The target is an acyl carrier protein from Eubacteriales, a small helical protein of the family that carries growing fatty acid chains. The binder is an antibody Fv, a heavy-chain and a light-chain variable domain, and residues are numbered straight along each chain as shown, not by an antibody scheme.

Target sequence: MLACSNVILNNKEVRISIFNGGITNMDKKEILKMILDNLEIEDDLGFDAELDKLEQWDSMAVIAFIAFADDKFNKSISVSNIKSCRTIGDLVDLLL

Starting binder: VH: QVQLVQSGAEVKKPGASVKVSCKASGYTYTGYTIHWVRQAPGQGLEWMGETFFQVDHSTYNEKFKGKATMTRDTSTSTAYMELSSLRSEDTAVYYCTIRNRGGRVLQYWGQGTLVTVSS VL: DIVMTQTPLSLSVTPGQPASISCRSSQSLLYSNRNSRLEWYLQKPGQSPKLLIYKASNRFSGVPDRFSGSGSGTGFTLKISRVEAEDVGVYYCFQRGPFTQTFGGGTKLEIK

Co-folded model of the target and the binder:
Amino acid sequence: MLACSNVILNNKEVRISIFNGGITNMDKKEILKMILDNLEIEDDLGFDAELDKLEQWDSMAVIAFIAFADDKFNKSISVSNIKSCRTIGDLVDLLL
Amino acid sequence: QVQLVQSGAEVKKPGASVKVSCKASGYTYTGYTIHWVRQAPGQGLEWMGETFFQVDHSTYNEKFKGKATMTRDTSTSTAYMELSSLRSEDTAVYYCTIRNRGGRVLQYWGQGTLVTVSS
Amino acid sequence: DIVMTQTPLSLSVTPGQPASISCRSSQSLLYSNRNSRLEWYLQKPGQSPKLLIYKASNRFSGVPDRFSGSGSGTGFTLKISRVEAEDVGVYYCFQRGPFTQTFGGGTKLEIK
């Protein structure tokens, strides 16, 4: 069952979709920013940014991401799950 | 001054287990990791894995999964590596080393622990 | 996994002469900020390894300036401009990653 509600923000109508099993592109972009903050990356990187090109993406960052996923998203993510990720977009997908 | 002091040499029979300790002193940051490195006689260095001190988590080189178990005790600033089901091929010097915070290099090394596995 | 290949396996060098050691990685070690995740270590006889070079070209504190590192991406070189007797030992390149970290096979330096 899908439920939608409208919210007015700064004199603009914003549609918020609440439904089982999905997250919108807006939600993905917010998750992206949260990940960049967690990695302490100030650059405005996109979903296709490659993790192995980021000096900030080290072994401590991996553990910090696992803790972040549990704390903010109630997701139990393994190191094996993260090893299969190539881009920041892949990390976002783990939190969906 | 940072020092890593390892437990003494061990002689074990095949099939036994051994637990090597690595005590860190003079290091005040909790966000570091302790790495384990193996060197078989006459051979090169092999990275075995790492243990995080702030979080009870270890990451293993795939080669040593099932052989090595890496743990830590934050109250004593001590890391441990247990080797199970020892074989003669496990005879080696085992080093602990710490990655310097911020620099992220293997700067401080323990003196090494010789583990000898013989019949 | 990233394979690190060092050449040569050994060197025999007259004191005062230069030495050059190569390391290749099976994958690029280059970050977008142009740093490379490549380190050089020296293990002198009977001792624990010691850091010489980090980020491919940065000398660690206390390392003599006759040591220099160069290279980027997949190919790296350690140079000793004038070899001294105290430089004897085995040199290792090392790559760090978030999951797997890998030493090269080592290059033994001897004095002849």

The site poses a mixed chemical problem. One part is acidic, with target D52, E55 and D58 close together in sequence around a loop that also holds L54, Q56 and W57. Beside it lies a greasy helical surface made of target M60, A61, V62, I63, V79 and I82, with S59 and the lysines K53 and K83 adding polar spots. A binder therefore has to answer negative charge and cover oily side chains at the same time.

The starting binder divides this work. On the heavy chain, E50 hydrogen-bonds to target S59, F52, V55 and H57 cover the greasy helices, and R104 forms a salt bridge with D58. On the light chain, Y31, S32, N33, N35, R37 and K55 work along the stretch from K53 to E55 and its neighbor D52, while R96, P98 and F99 reach D58, W57 and the helices beyond. Nothing here comes from a laboratory: the structures are computed, and so is every verdict on binding. Each mutant is compared with the template, the best design so far.

The first mutant is light-chain Y31→H + R96→N + F99→P. In the template, Y31 lies against target K53, L54 and E55, R96 forms a salt bridge with D58, and F99 covers V62, V79, I82 and K83. With these three mutations, binding is predicted to weaken greatly, so the template stays. The model gives no trustworthy placement for the new side chains, so their contacts can't be read. One likely factor is the loss of a positive charge facing D58 together with an aromatic ring on the greasy patch, but the three mutations can't be separated.

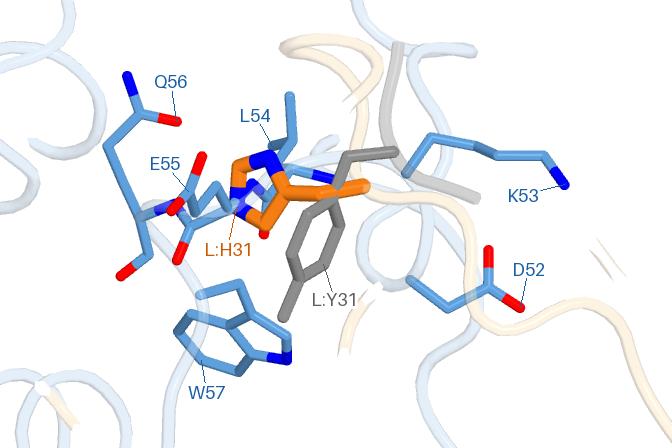
Light-chain Y31→H near target D52, K53, L54, E55, Q56 and W57, with the variant laid onto the earlier design's pose; the old side chain is gray, the new one orange and the target's residues blue. Dashes in these pictures mark polar contacts in a single prediction; the description keeps to bonds found in a majority of the models.

The next mutant is a single mutation, heavy-chain G31→D. G31 sits in the first heavy-chain loop and only grazes target M60. The G31→D variant binds the target better, probably, and it becomes the template. The gain is a plain one, yet the contacts don't explain it: D31 still only grazes M60, and heavy-chain V55 even loses its contact with target I63.

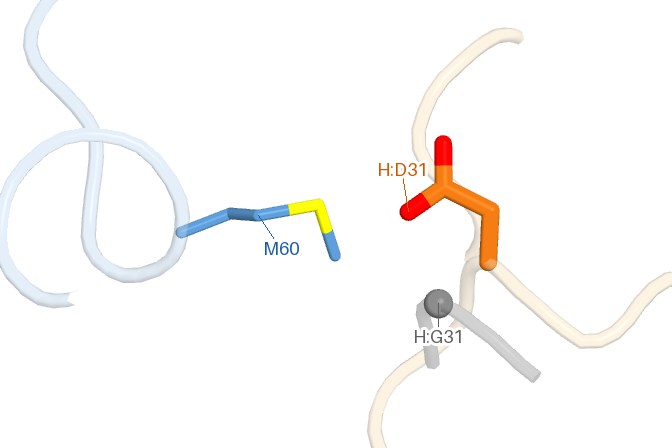
Heavy-chain G31→D beside target M60.

Next comes heavy-chain D56→N + light-chain Y31→L + light-chain A56→G. Neither residue 56 has a lasting contact with the target, while light-chain Y31 rests on target K53, L54 and E55. With this trio, the binder is expected to bind more tightly, again by a plain margin, and all three mutations are carried forward. L31 keeps the same three contacts as the tyrosine. Nearby, light-chain R37 now hydrogen-bonds to the backbone of target L54 and W57, and light-chain K55 lies against E55. These added contacts may account for the gain, though which mutation brings them is unknown.

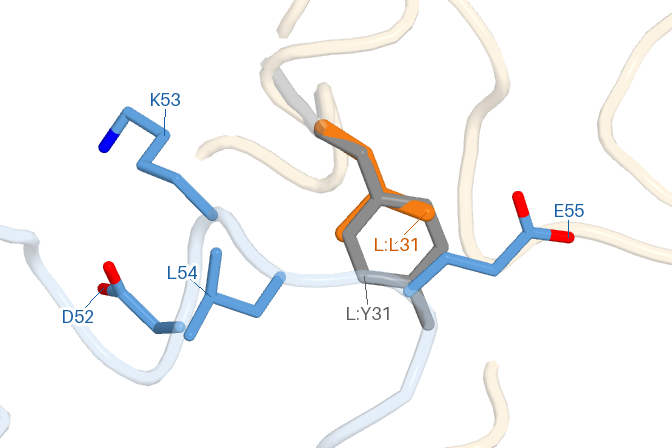
Light-chain Y31→L near target D52, K53, L54 and E55.

The following mutant is light-chain N33→Y + R96→Q + P98→F. N33 hydrogen-bonds to target E55, R96 pairs with D58, and P98 lies against W57 and D58. With these mutations, predicted binding weakens by a large margin, and the template is kept. The whole pose moves. Y33 and Q96 make no lasting contact, while F98 swings its contacts to V62, I82 and K83, and its backbone hydrogen-bonds to K83. Light-chain R37 also loses its hold on the backbone of L54 and W57. The new greasy contacts probably don't make up for the polar ones lost around the acidic loop.

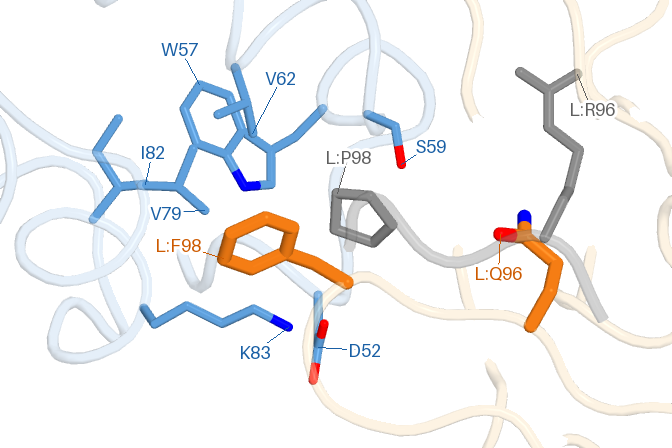
Light-chain P98→F and R96→Q near target D52, W57, S59, V62, V79, I82 and K83.

Now consider heavy-chain Y32→L + light-chain R37→I + light-chain P98→G. Heavy-chain Y32 just grazes target M60. Light-chain R37 hydrogen-bonds to the backbone of L54 and W57, and P98 lies against W57 and D58. This variant binds the target much worse, probably, and is set aside. Its pose is too uncertain for contacts to be read. Isoleucine can't replace arginine's charge or its side-chain hydrogen bonds, which is a plausible part of the loss, but the other two mutations may contribute.

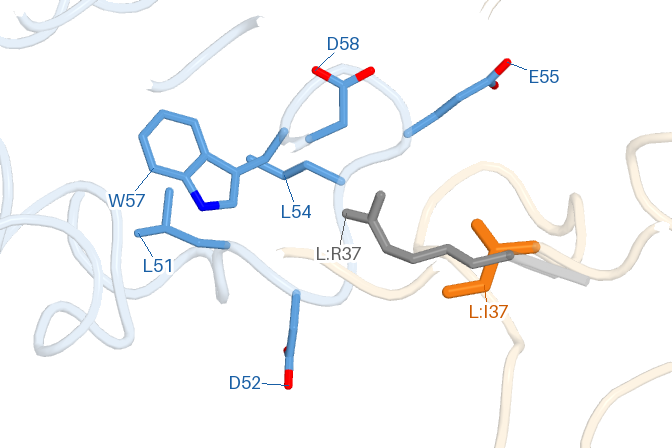
Light-chain R37→I near target L51, D52, L54, E55, W57 and D58.

The next mutant is heavy-chain F52→I + light-chain P98→Y + light-chain F99→S. F52 covers target S59, M60 and I63, P98 touches W57 and D58, and F99 spans V62, V79, I82 and K83. With this combination, the binder is expected to bind far less tightly, and the template stands. The pose shifts here too. I52 lets go of M60, Y98 reaches W57, D58, V62 and K83, and S99 touches nothing for long. Heavy-chain E50 gains a salt bridge with K83, but light-chain R37 loses its backbone hydrogen bonds. A likely contributor is serine, which is too small and polar to cover the patch that phenylalanine covers.

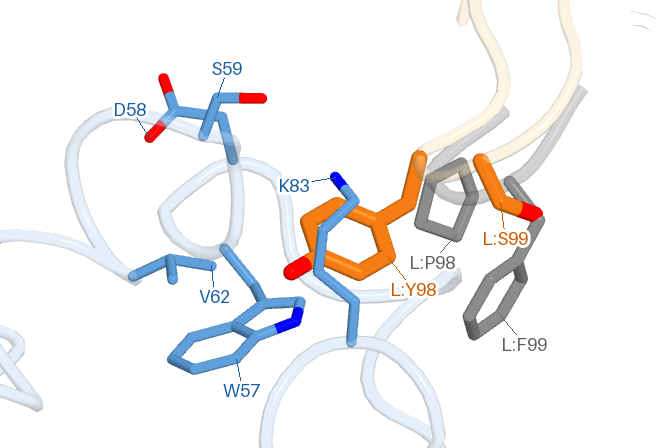
Light-chain P98→Y and F99→S near target W57, D58, S59, V62 and K83, with the old binder laid onto the new pose.

Heavy-chain E50→D + G103→N comes next. E50 hydrogen-bonds to target S59, while G103 has no lasting contact. With E50→D + G103→N, binding is predicted to weaken, plainly but not drastically, and neither mutation is kept. D50 still hydrogen-bonds to S59, and N103 still touches nothing for long. Heavy-chain T33 gains contact with M60 and R104 a salt bridge with D58, while F52 loses its contact with S59. That mixed ledger doesn't clearly explain the result; the shorter acidic side chain may fit less well, but N103 is not ruled out.

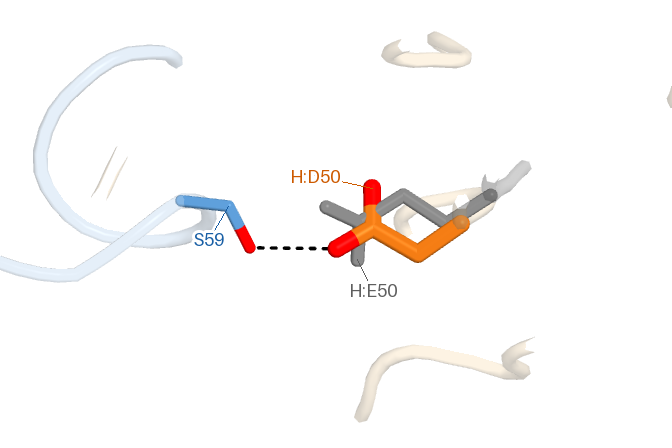
Heavy-chain E50→D beside target S59.

The next mutant is heavy-chain T33→S + R99→Y. T33 only grazes target M60, and R99, in the third heavy-chain loop, has no lasting contact. The T33→S + R99→Y variant binds the target better, probably, by a plain margin, and both mutations enter the template. S33 no longer touches the target steadily, but Y99 hydrogen-bonds to D58 and lies against both D58 and M60. Heavy-chain R101 now hydrogen-bonds to the backbone of L39 and forms a salt bridge with D58, and V55 again meets I63. In exchange, light-chain N35 loses E55 and light-chain R96 loses D58. Tyrosine plausibly suits this spot because it is both aromatic and polar, beside a greasy methionine and an acid.

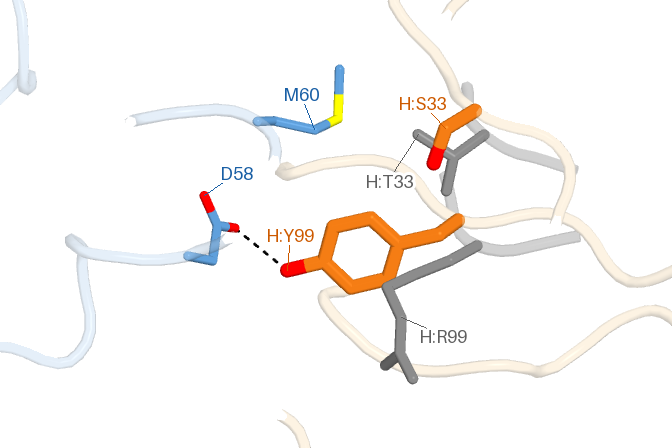
Heavy-chain R99→Y and T33→S near target D58 and M60.

Heavy-chain H57→Y is tested alone. H57 lies against target I63. With H57→Y, the binder is expected to bind just as tightly, so the template doesn't change. Y57 keeps I63 and adds V79. Both side chains are aromatic rings, which may be why the swap is tolerated.

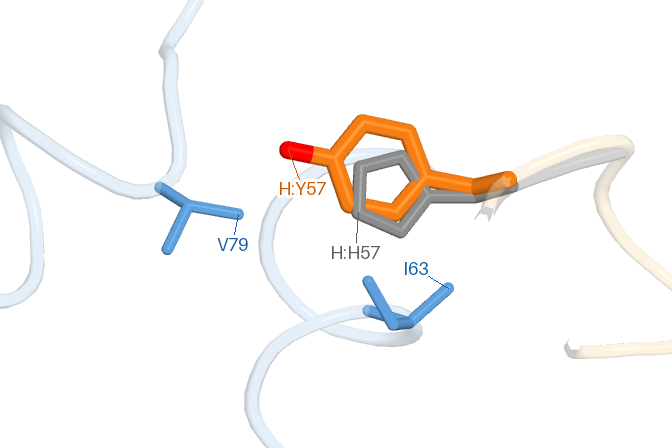
Heavy-chain H57→Y near target I63 and V79.

Another single mutation is heavy-chain Q107→E, at a position with no lasting target contact. With Q107→E, predicted binding holds steady, and the template remains. E107 makes no lasting contact either, which fits the small effect of the added negative charge.

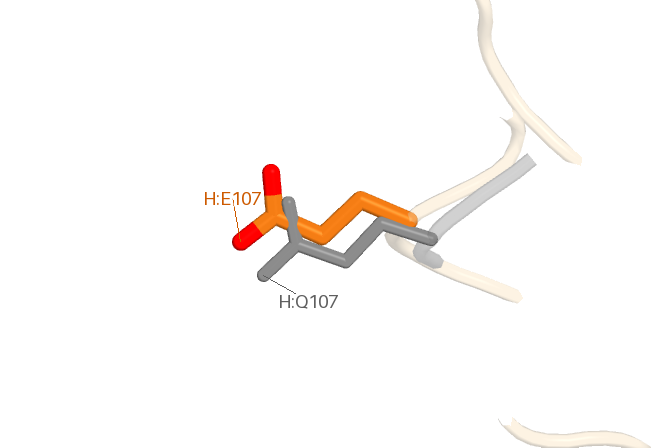
Heavy-chain Q107→E, with no target residue close enough to be drawn.

Next is heavy-chain N100→G + heavy-chain R104→I + light-chain F99→L. N100 grazes target M60, R104 forms a salt bridge with D58, and F99 covers V62, V79, I82 and K83. This variant binds the target about equally, probably, and the template is retained. G100 and I104 have no lasting contact, and L99 holds V62 and K83 only. Heavy-chain Y99 loses its contacts with D58 and M60, while light-chain N35 regains E55. So much lost contact with so little predicted effect is not explained by the contacts, though leucine at least keeps position 99 greasy.

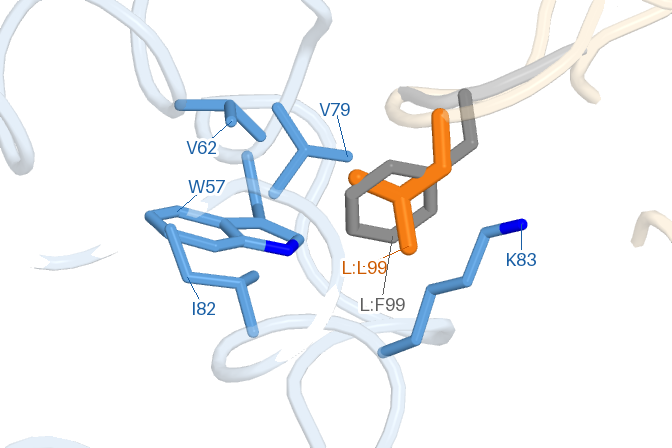
Light-chain F99→L near target W57, V62, V79, I82 and K83.

Then comes heavy-chain N100→F + light-chain L30→K. N100 grazes target M60, and L30 grazes D52 and K53. With this pair, the binder is expected to bind just as tightly, and neither mutation is taken up. F100 has no lasting contact, and K30 grazes the same two residues as before. Light-chain N35 gains E55 while heavy-chain R101 loses its salt bridge with D58. Lysine near both an acid and another lysine may find little net benefit.

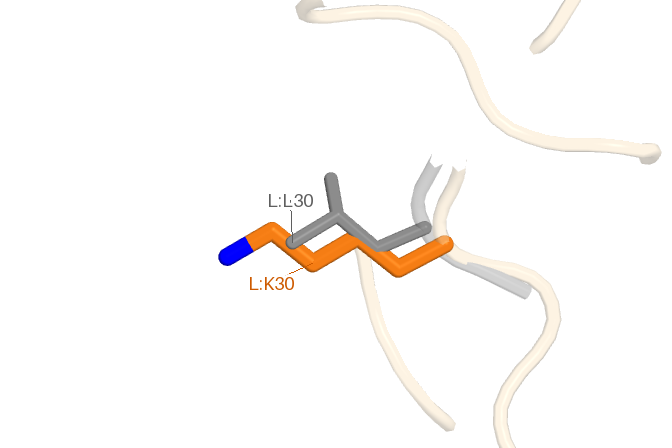
Light-chain L30→K, with no target residue close enough to be drawn.

Heavy-chain Q54→D is another single mutation, between F52 and V55 but without a lasting target contact of its own. With Q54→D, binding is predicted to hold steady, and the template stays. D54 also stays clear of the target, consistent with a charge change that matters little here.

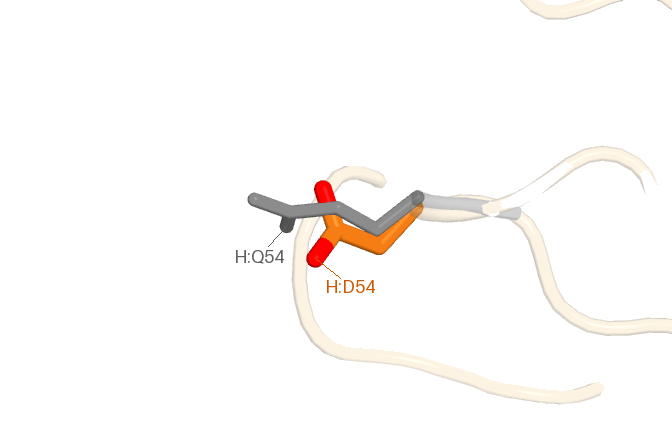
Heavy-chain Q54→D, with no target residue close enough to be drawn.

The next mutant is heavy-chain H57→F + light-chain L31→Y + light-chain R34→G. H57 lies against target I63, L31 against K53, L54 and E55, and R34 has no lasting contact. This variant binds the target about equally, probably, so the template is unchanged. F57 touches I63 and V79, Y31 holds the same three residues as leucine, and G34 touches nothing for long. Light-chain N35 gains E55, but R37 loses the backbone of L54 and W57. Keeping a large side chain at both contact positions may help the design tolerate the changes.

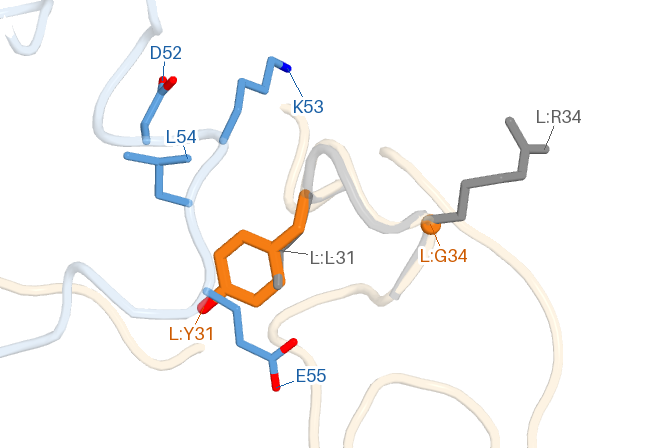
Light-chain L31→Y and R34→G near target D52, K53, L54 and E55.

Now take heavy-chain F52→L + heavy-chain Y99→R + light-chain L30→Q. F52 covers target S59, M60 and I63, Y99 hydrogen-bonds to D58 and lies against D58 and M60, and L30 grazes D52 and K53. With these mutations, the binder is expected to bind far less tightly, and the template is kept. L52 lets go of S59, R99 merely grazes M60, and Q30 grazes the same pair as leucine. Heavy-chain V55 loses I63, and R101 loses A61 and the backbone of L39. Light-chain N35 and R96 regain E55 and D58, but apparently that isn't enough. Losing two aromatic rings over this surface is a reasonable suspect, with the shares unknown.

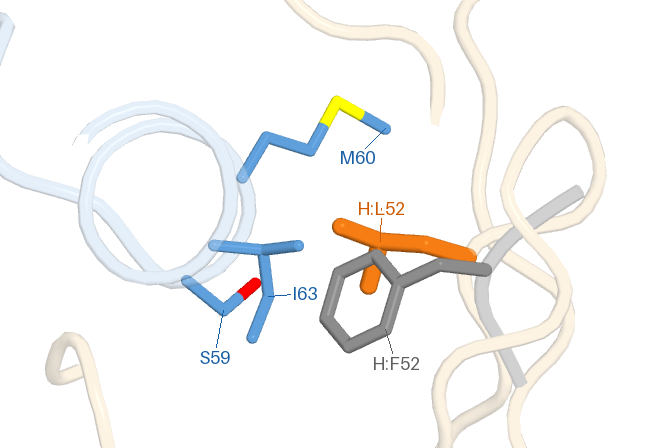
Heavy-chain F52→L near target S59, M60 and I63.

The best design is therefore the template that emerged from heavy-chain T33→S + R99→Y. It differs from the starting binder by heavy-chain G31→D, T33→S, D56→N and R99→Y and light-chain Y31→L and A56→G, and it is predicted to bind far better than the start.

Best design: VH: QVQLVQSGAEVKKPGASVKVSCKASGYTYTDYSIHWVRQAPGQGLEWMGETFFQVNHSTYNEKFKGKATMTRDTSTSTAYMELSSLRSEDTAVYYCTIYNRGGRVLQYWGQGTLVTVSS VL: DIVMTQTPLSLSVTPGQPASISCRSSQSLLLSNRNSRLEWYLQKPGQSPKLLIYKGSNRFSGVPDRFSGSGSGTGFTLKISRVEAEDVGVYYCFQRGPFTQTFGGGTKLEIK

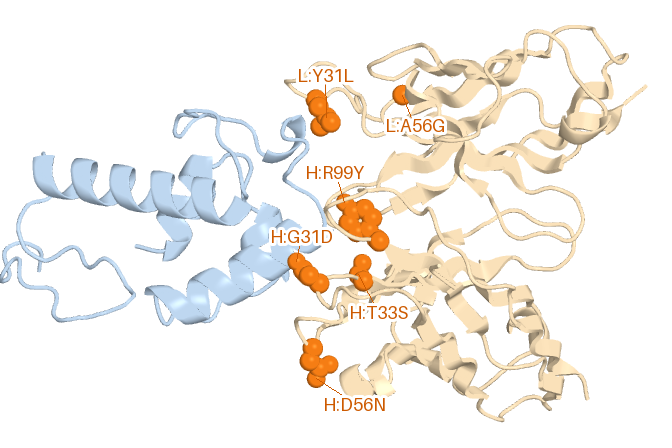
The whole final complex, with the target pale blue, the binder pale orange and the side chains that differ from the start shown as orange spheres.

Taken together, the predictions favor a binder that treats this target as two neighboring surfaces. Over the greasy helices, they favor large hydrophobic or aromatic side chains. Heavy-chain F52 is best left alone: isoleucine and leucine both appear in much weaker mutants, though never by themselves. Heavy-chain position 57 accepts histidine, tyrosine or, in company, phenylalanine. Light-chain position 99 seems to need greasy bulk, since leucine is tolerated while proline and serine appear only in large losses.

Around the acidic loop, they favor positive charge and hydrogen-bonding groups. Heavy-chain Y99 and R101 meet target D58 in the best design, and light-chain R37, N33 and K55 hold the stretch from L54 to W57. No single salt bridge looks indispensable: heavy-chain R104 can become isoleucine, in company, without a predicted loss. Light-chain position 31 works with leucine or tyrosine against K53, L54 and E55.

The changes to avoid are those that strip several of these contacts at once. Light-chain P98 deserves particular caution, because phenylalanine, glycine and tyrosine there all come with large predicted losses, though always beside other mutations. Shortening heavy-chain E50 is also doubtful. Positions without lasting contact, such as heavy-chain Q54 and Q107, change little when made acidic, yet heavy-chain G31→D shows that a residue at the edge can still matter for reasons the contacts don't reveal.